The target is Protein yippee-like: MGVIFKQFLDSASCNTNSKVYCCIICNTHLSTTDDIISKAFQGQHGKAYLFNAVVNIFQGPAEERSMTTGLHTVRDIHCTYCQTVVGWRYDKAYEESQKYKEGRYILEHALISCI

The starting binder is a nanobody, numbered sequentially along its chain: QVQLVETGGGLVQPGGSLRLSCTASGFKISEYVMRWVRQAPGKGLEWLSGILEKLGIITYADSVKGRFTISRDNAKNTLYLQMNSLQPDDTAVYFCAAQEAADENSDEDKELKTYWGQGTQVTVSS

Modelled complex:
Amino acid sequence: MGVIFKQFLDSASCNTNSKVYCCIICNTHLSTTDDIISKAFQGQHGKAYLFNAVVNIFQGPAEERSMTTGLHTVRDIHCTYCQTVVGWRYDKAYEESQKYKEGRYILEHALISCI
Amino acid sequence: QVQLVETGGGLVQPGGSLRLSCTASGFKISEYVMRWVRQAPGKGLEWLSGILEKLGIITYADSVKGRFTISRDNAKNTLYLQMNSLQPDDTAVYFCAAQEAADENSDEDKELKTYWGQGTQVTVSS
């Protein structure tokens, strides 16, 4: 029921292949294909996508997590409407090779739908 | 053929309770994202609650949290909405909706279809 990115795709940069990602539970718009950095991530529920920007979310507290790529400080991100945790934001990556993730967002594929 | 049928609507006094049922055919509700949505007179759709059983997720809109409870009986393929402490602002047509759950292991970004019931009227009035 959020339509922010769908309306943008229909009016400003209309291409046949752009898609909108929504919260699977309540359909609030979260991001678009134009913001995908990588589809080669793993989350808690299978595949995950790294995004440059996500909207209609709020952030939980900072937590340190040990990942296969090293230690990171992350925050869960919640859909603003239904409050479902849909992924996380990377606040800090301690390994130099991983710093490209800082300030960027994971959405879990199992927790989003594509329209 | 996918079908959702809501029942249990009616007239109730303020402070009362009502339980809605949504019986599904053509698919298993345990494999879909199941939702309750309502539409008050002259207003748009308002998402109320959803369940994604496969991942153990149940959520509620702030407007109904604490008063409404979503549940299901998989043997009857039926979704429920228990509504307590009803107020005149809860007057609406209530819809059940079902959306295919994303495949955790698929690489494809597929459009996931949503199916809707016909709705059941709930009226809260003295």

All structures and outcomes here are computed predictions, and none has been tested experimentally.

When V33F/E104Q is applied to the starting binder, our initial reference, binding is predicted to weaken sharply. Binder V33 in CDR1 rests against target I24 and I25, while E104 in CDR3 only grazes the target. The variant has no reliable pose. Phenylalanine may crowd the isoleucines, but neither swap is tested alone.

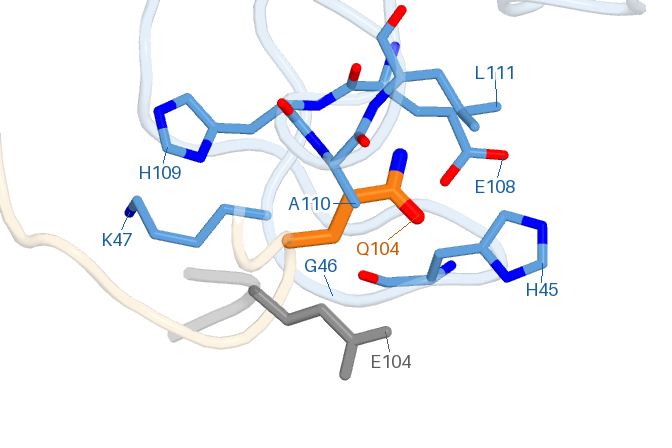
E104Q overlaid on the reference pose near target H45, K47 and A110, with the old side chain gray, the new one orange and target residues blue. These views use one predicted model apiece and draw its polar contacts as dashes; the text goes by what most predictions agree on, which may be fewer bonds.

In the V33A/R35Y/S106D design, the modelled interaction is much weaker, and the binder cannot be placed with confidence. Binder R35 normally hydrogen-bonds to target N27 and the backbone of I24 and I25, whereas binder S106 is peripheral. Tyrosine probably cannot reproduce those bonds, and alanine offers less nonpolar surface than valine.

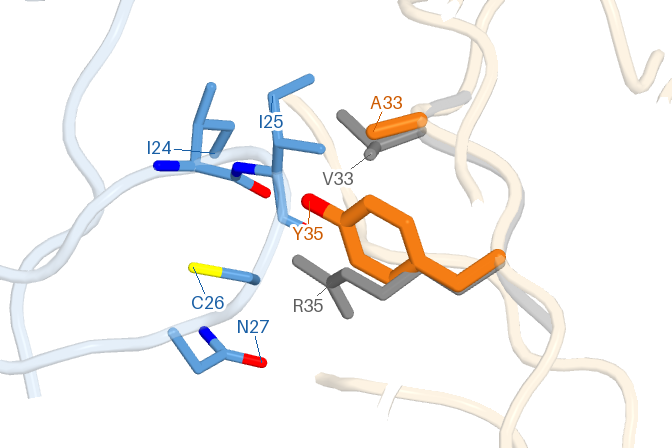
R35Y and V33A overlaid on the reference pose beside target I24, I25, C26 and N27.

With A102P, the binder is expected to bind more tightly. Alanine in CDR3 only brushes target H109, A110 and I112, while proline packs against I24, H109 and A110. Its ring plausibly fills spare room and stiffens the loop. This design becomes the reference.

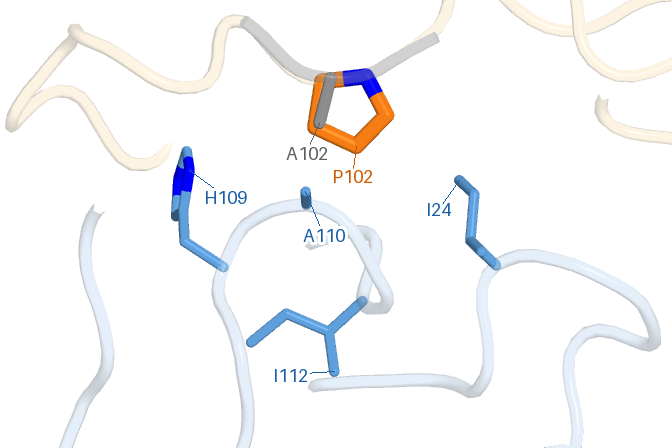
A102P with target I24, H109, A110 and I112.

Prediction places T59Y/E100V far below the reference. Binder T59 in CDR2 lies against target C82, and binder E100 has marginal contact with target I24. No dependable pose emerges, so a tyrosine too bulky for the space beside C82 is only one possible cause.

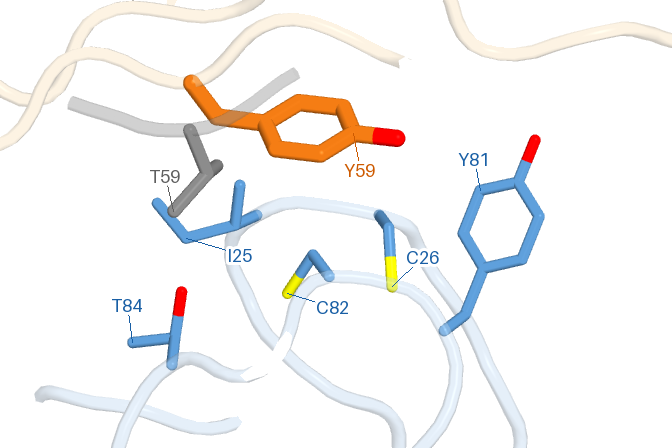
T59Y with target Y81, C82 and T84.

When L52Y/D103T/N105D is applied, predicted binding strengthens. In CDR2, leucine 52 reaches only target I25, but tyrosine spans I24, I25 and L111. That broader nonpolar contact may outweigh several losses. Binder position 103 gives up its backbone hydrogen bond to target H109, and 105 its faint contact with target K47. Binder R35 also loses its bond to target N27, and binder D109 loosens against target Y21 and Y49. All three swaps enter the reference.

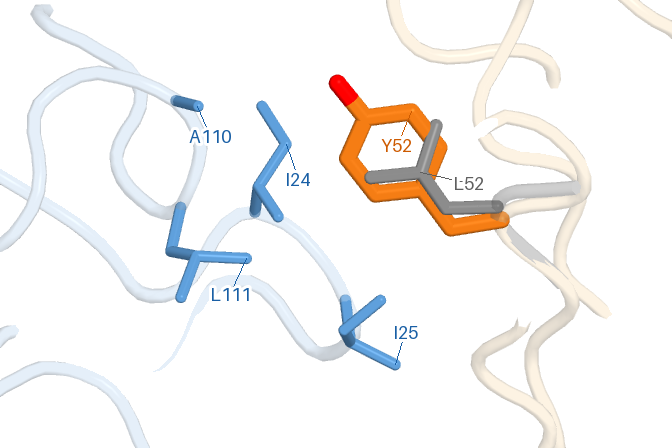
L52Y with target I24, I25, A110 and L111.

In the Y52I design, the computed interaction is greatly weakened. Isoleucine keeps target I25 but loses I24 and L111. Binder V33 and I57 also come away from I25, although binder R35 regains its bond to target N27. This isolated swap suggests that the ring's reach matters more than hydrophobicity alone.

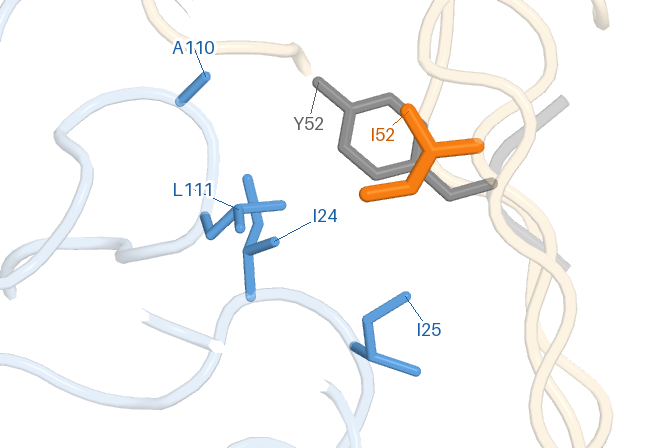
Y52I with target I24, I25, A110 and L111.

With R35T/Y52N/P102A, the binder is expected to bind far less tightly, and its placement becomes uncertain. The swaps remove the arginine that bonds to the backbone of target I24 and I25, along with the tyrosine and proline rings that cover I24. Each replacement is smaller, and any could contribute.

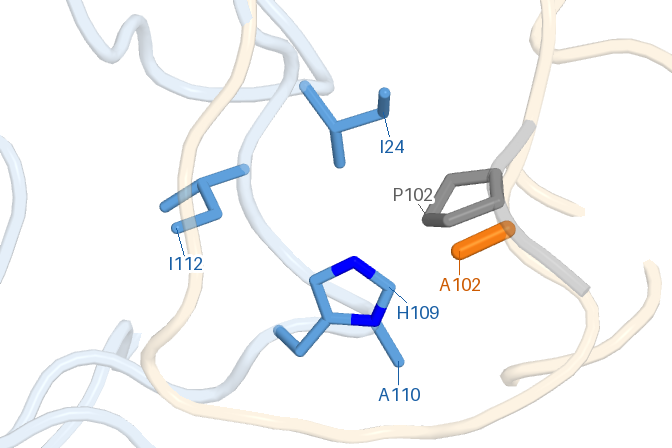
P102A overlaid on the reference pose near target I24, H109, A110 and I112.

Modelling ranks A101L/T103D above the reference. Leucine 101, like alanine, only skims target I24, and the restored aspartate 103 lightly touches target K47 and H109, so local contacts explain little. Elsewhere, binder Y52 gains a hydrogen bond to the backbone of target A110, and binder D109 recovers its packing on target Y21 and bond to Y49, while binder I57 leaves target I25. The benefit may be indirect. Both swaps are carried forward.

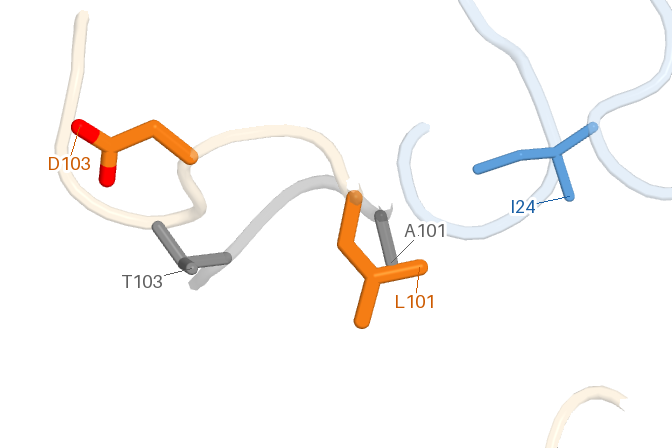
T103D and A101L with target I24.

When L55D is applied, predicted affinity falls steeply. Binder L55 in CDR2 nestles against target H45 and L111, and the aspartate variant yields no trustworthy pose. A short, charged side chain probably suits this patch poorly, since burying it means stripping away water.

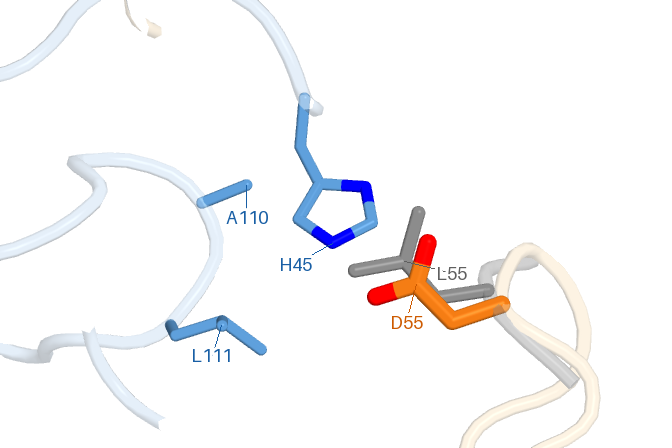
L55D overlaid on the reference pose near target H45, A110 and L111.

In the R35K/Y52I/E104D design, the modelled interaction is weaker. Lysine 35 preserves the bonds to the backbone of target I24 and I25, and aspartate 104 adds bonds to target H109 and the K47 backbone. Isoleucine 52, however, loses target I24, A110 and L111, and binder L112 loses its backbone pairing with target C114. Given its earlier result alone, Y52I is the likeliest liability.

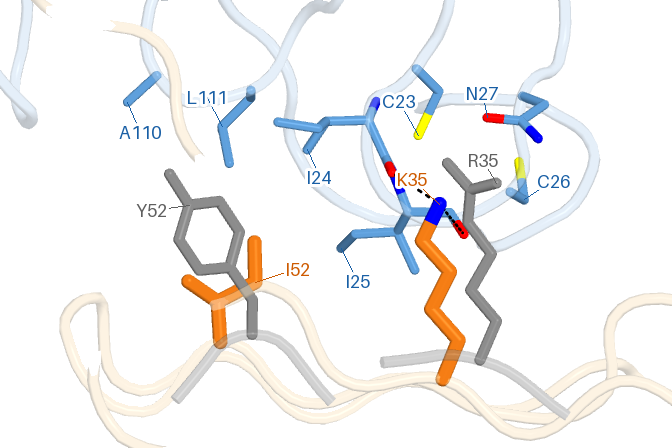
R35K and Y52I with target I24, I25, A110 and L111.

With L55Y/E100Y/D107I, much looser binding is expected, and no credible pose results. Binder E100 and D107 scarcely meet the target in the reference, whereas L55 sits against target H45 and L111. Tyrosine may be too large there, though the loss of acidic side chains from CDR3 could also matter.

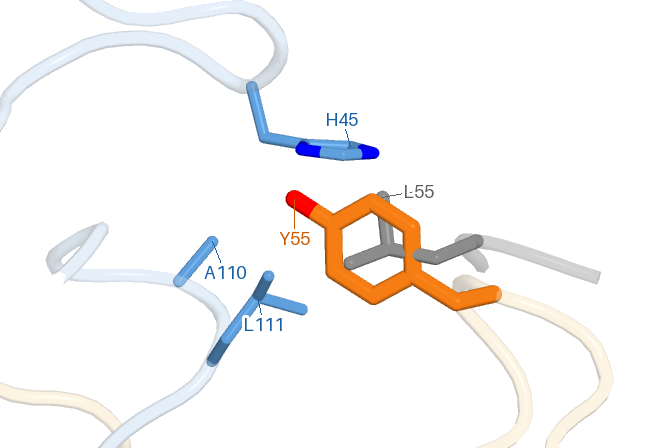
L55Y overlaid on the reference pose near target H45, A110 and L111.

Prediction puts L101I/D109E about level with the reference, which is retained. Isoleucine 101 now packs against target I24. Glutamate 109 keeps the hydrogen bonds to target Y21 and Y49 and the salt bridge to K39, but loses the bond to K19 and the packing on Y21 and C114. Gains and losses may cancel, with either acid able to serve this polar site.

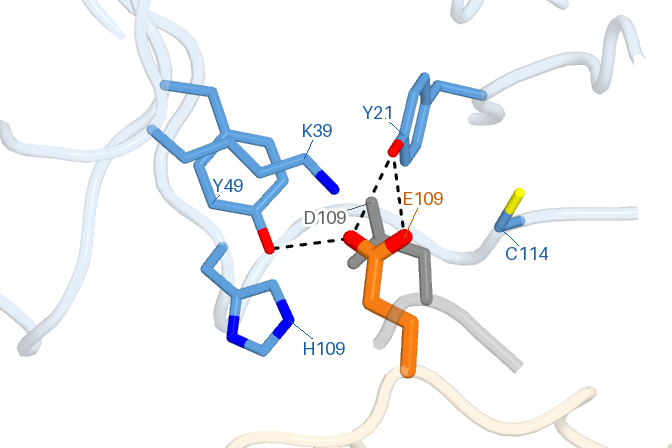
D109E with target Y21, K39, Y49 and C114.

When D103Y is applied, modelled binding persists essentially unchanged. Aspartate and tyrosine both sit at the fringe of target K47 and H109, which probably explains why such different chemistry is tolerated. The reference keeps D103.

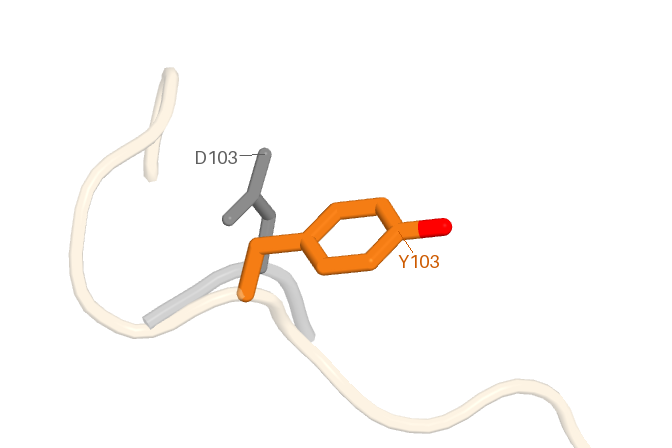
D103Y, with no target residue close enough to be drawn.

In the R35N/S106Y/K110M design, the predicted interaction is far weaker and the pose shifts. The shorter asparagine 35 still bonds to the backbone of target I25 but no longer to I24. Binder position 106 loses its backbone bond to target K47, and 110 its slight contact with target C114. Binder V33 and D109 also part from target I24 and Y21, respectively, so the disruption extends beyond the swapped sites.

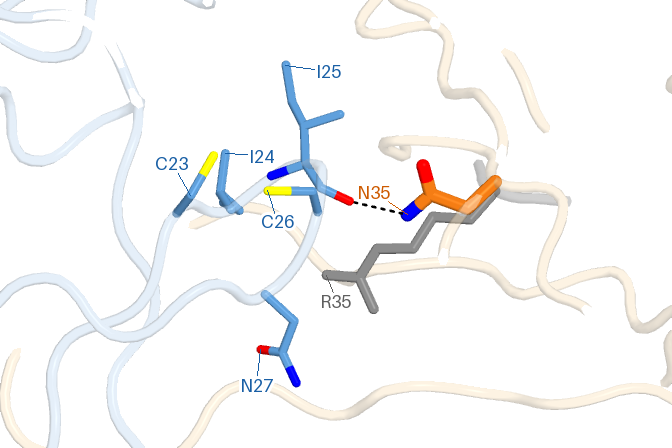
R35N with target I24, I25, C26 and N27.

With V33W/R35V, the binder is expected to bind much less tightly, and it finds no convincing placement. Both positions face target I24 and I25 in the reference. Tryptophan may overfill the space at 33, and a valine side chain at 35 cannot donate hydrogen bonds.

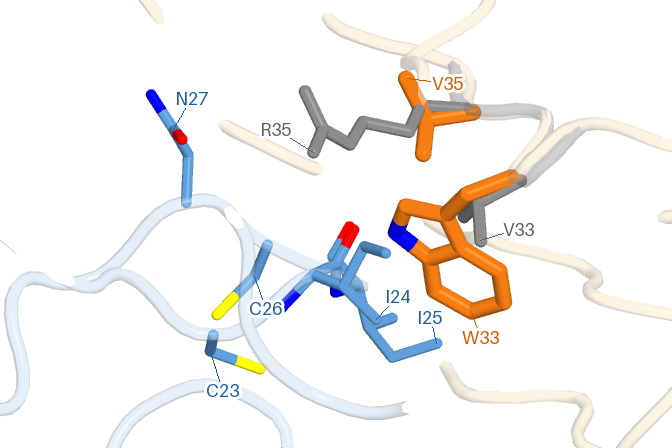
V33W and R35V overlaid on the reference pose beside target I24, I25, C26 and N27.

The best design overall carries L52Y/A101L/A102P/N105D and is predicted to bind far better than the start: QVQLVETGGGLVQPGGSLRLSCTASGFKISEYVMRWVRQAPGKGLEWLSGIYEKLGIITYADSVKGRFTISRDNAKNTLYLQMNSLQPDDTAVYFCAAQELPDEDSDEDKELKTYWGQGTQVTVSS

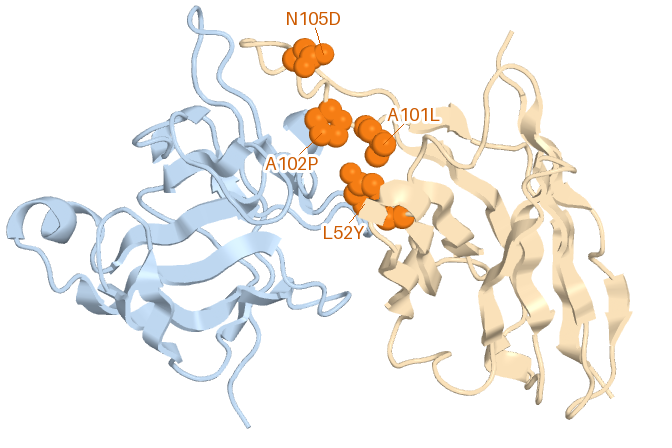
The final complex, with the target pale blue, the binder pale orange and side chains that differ from the start as orange spheres.

The predictions favor a binder that encloses the target's I24 and I25 loop, with a compact valine at 33, a long hydrogen-bond donor such as arginine at 35, and a tyrosine at 52 that reaches across to target L111. Framework W47, never varied, extends this surface to target Y81 and C82. They also favor leucine at 55 against target H45 and L111, proline at 102 against target H109 and A110, and an acid at binder 109 facing target Y21, K39 and Y49. Single swaps support the choices at 52, 55 and 102 and show tolerance at 103, while the other preferences rest on contacts and combined swaps. The models disfavor trading the ring at 52 for a smaller side chain or putting aspartate at 55 and, less certainly, placing aromatics at 33, 35 or 55 or short side chains at 35.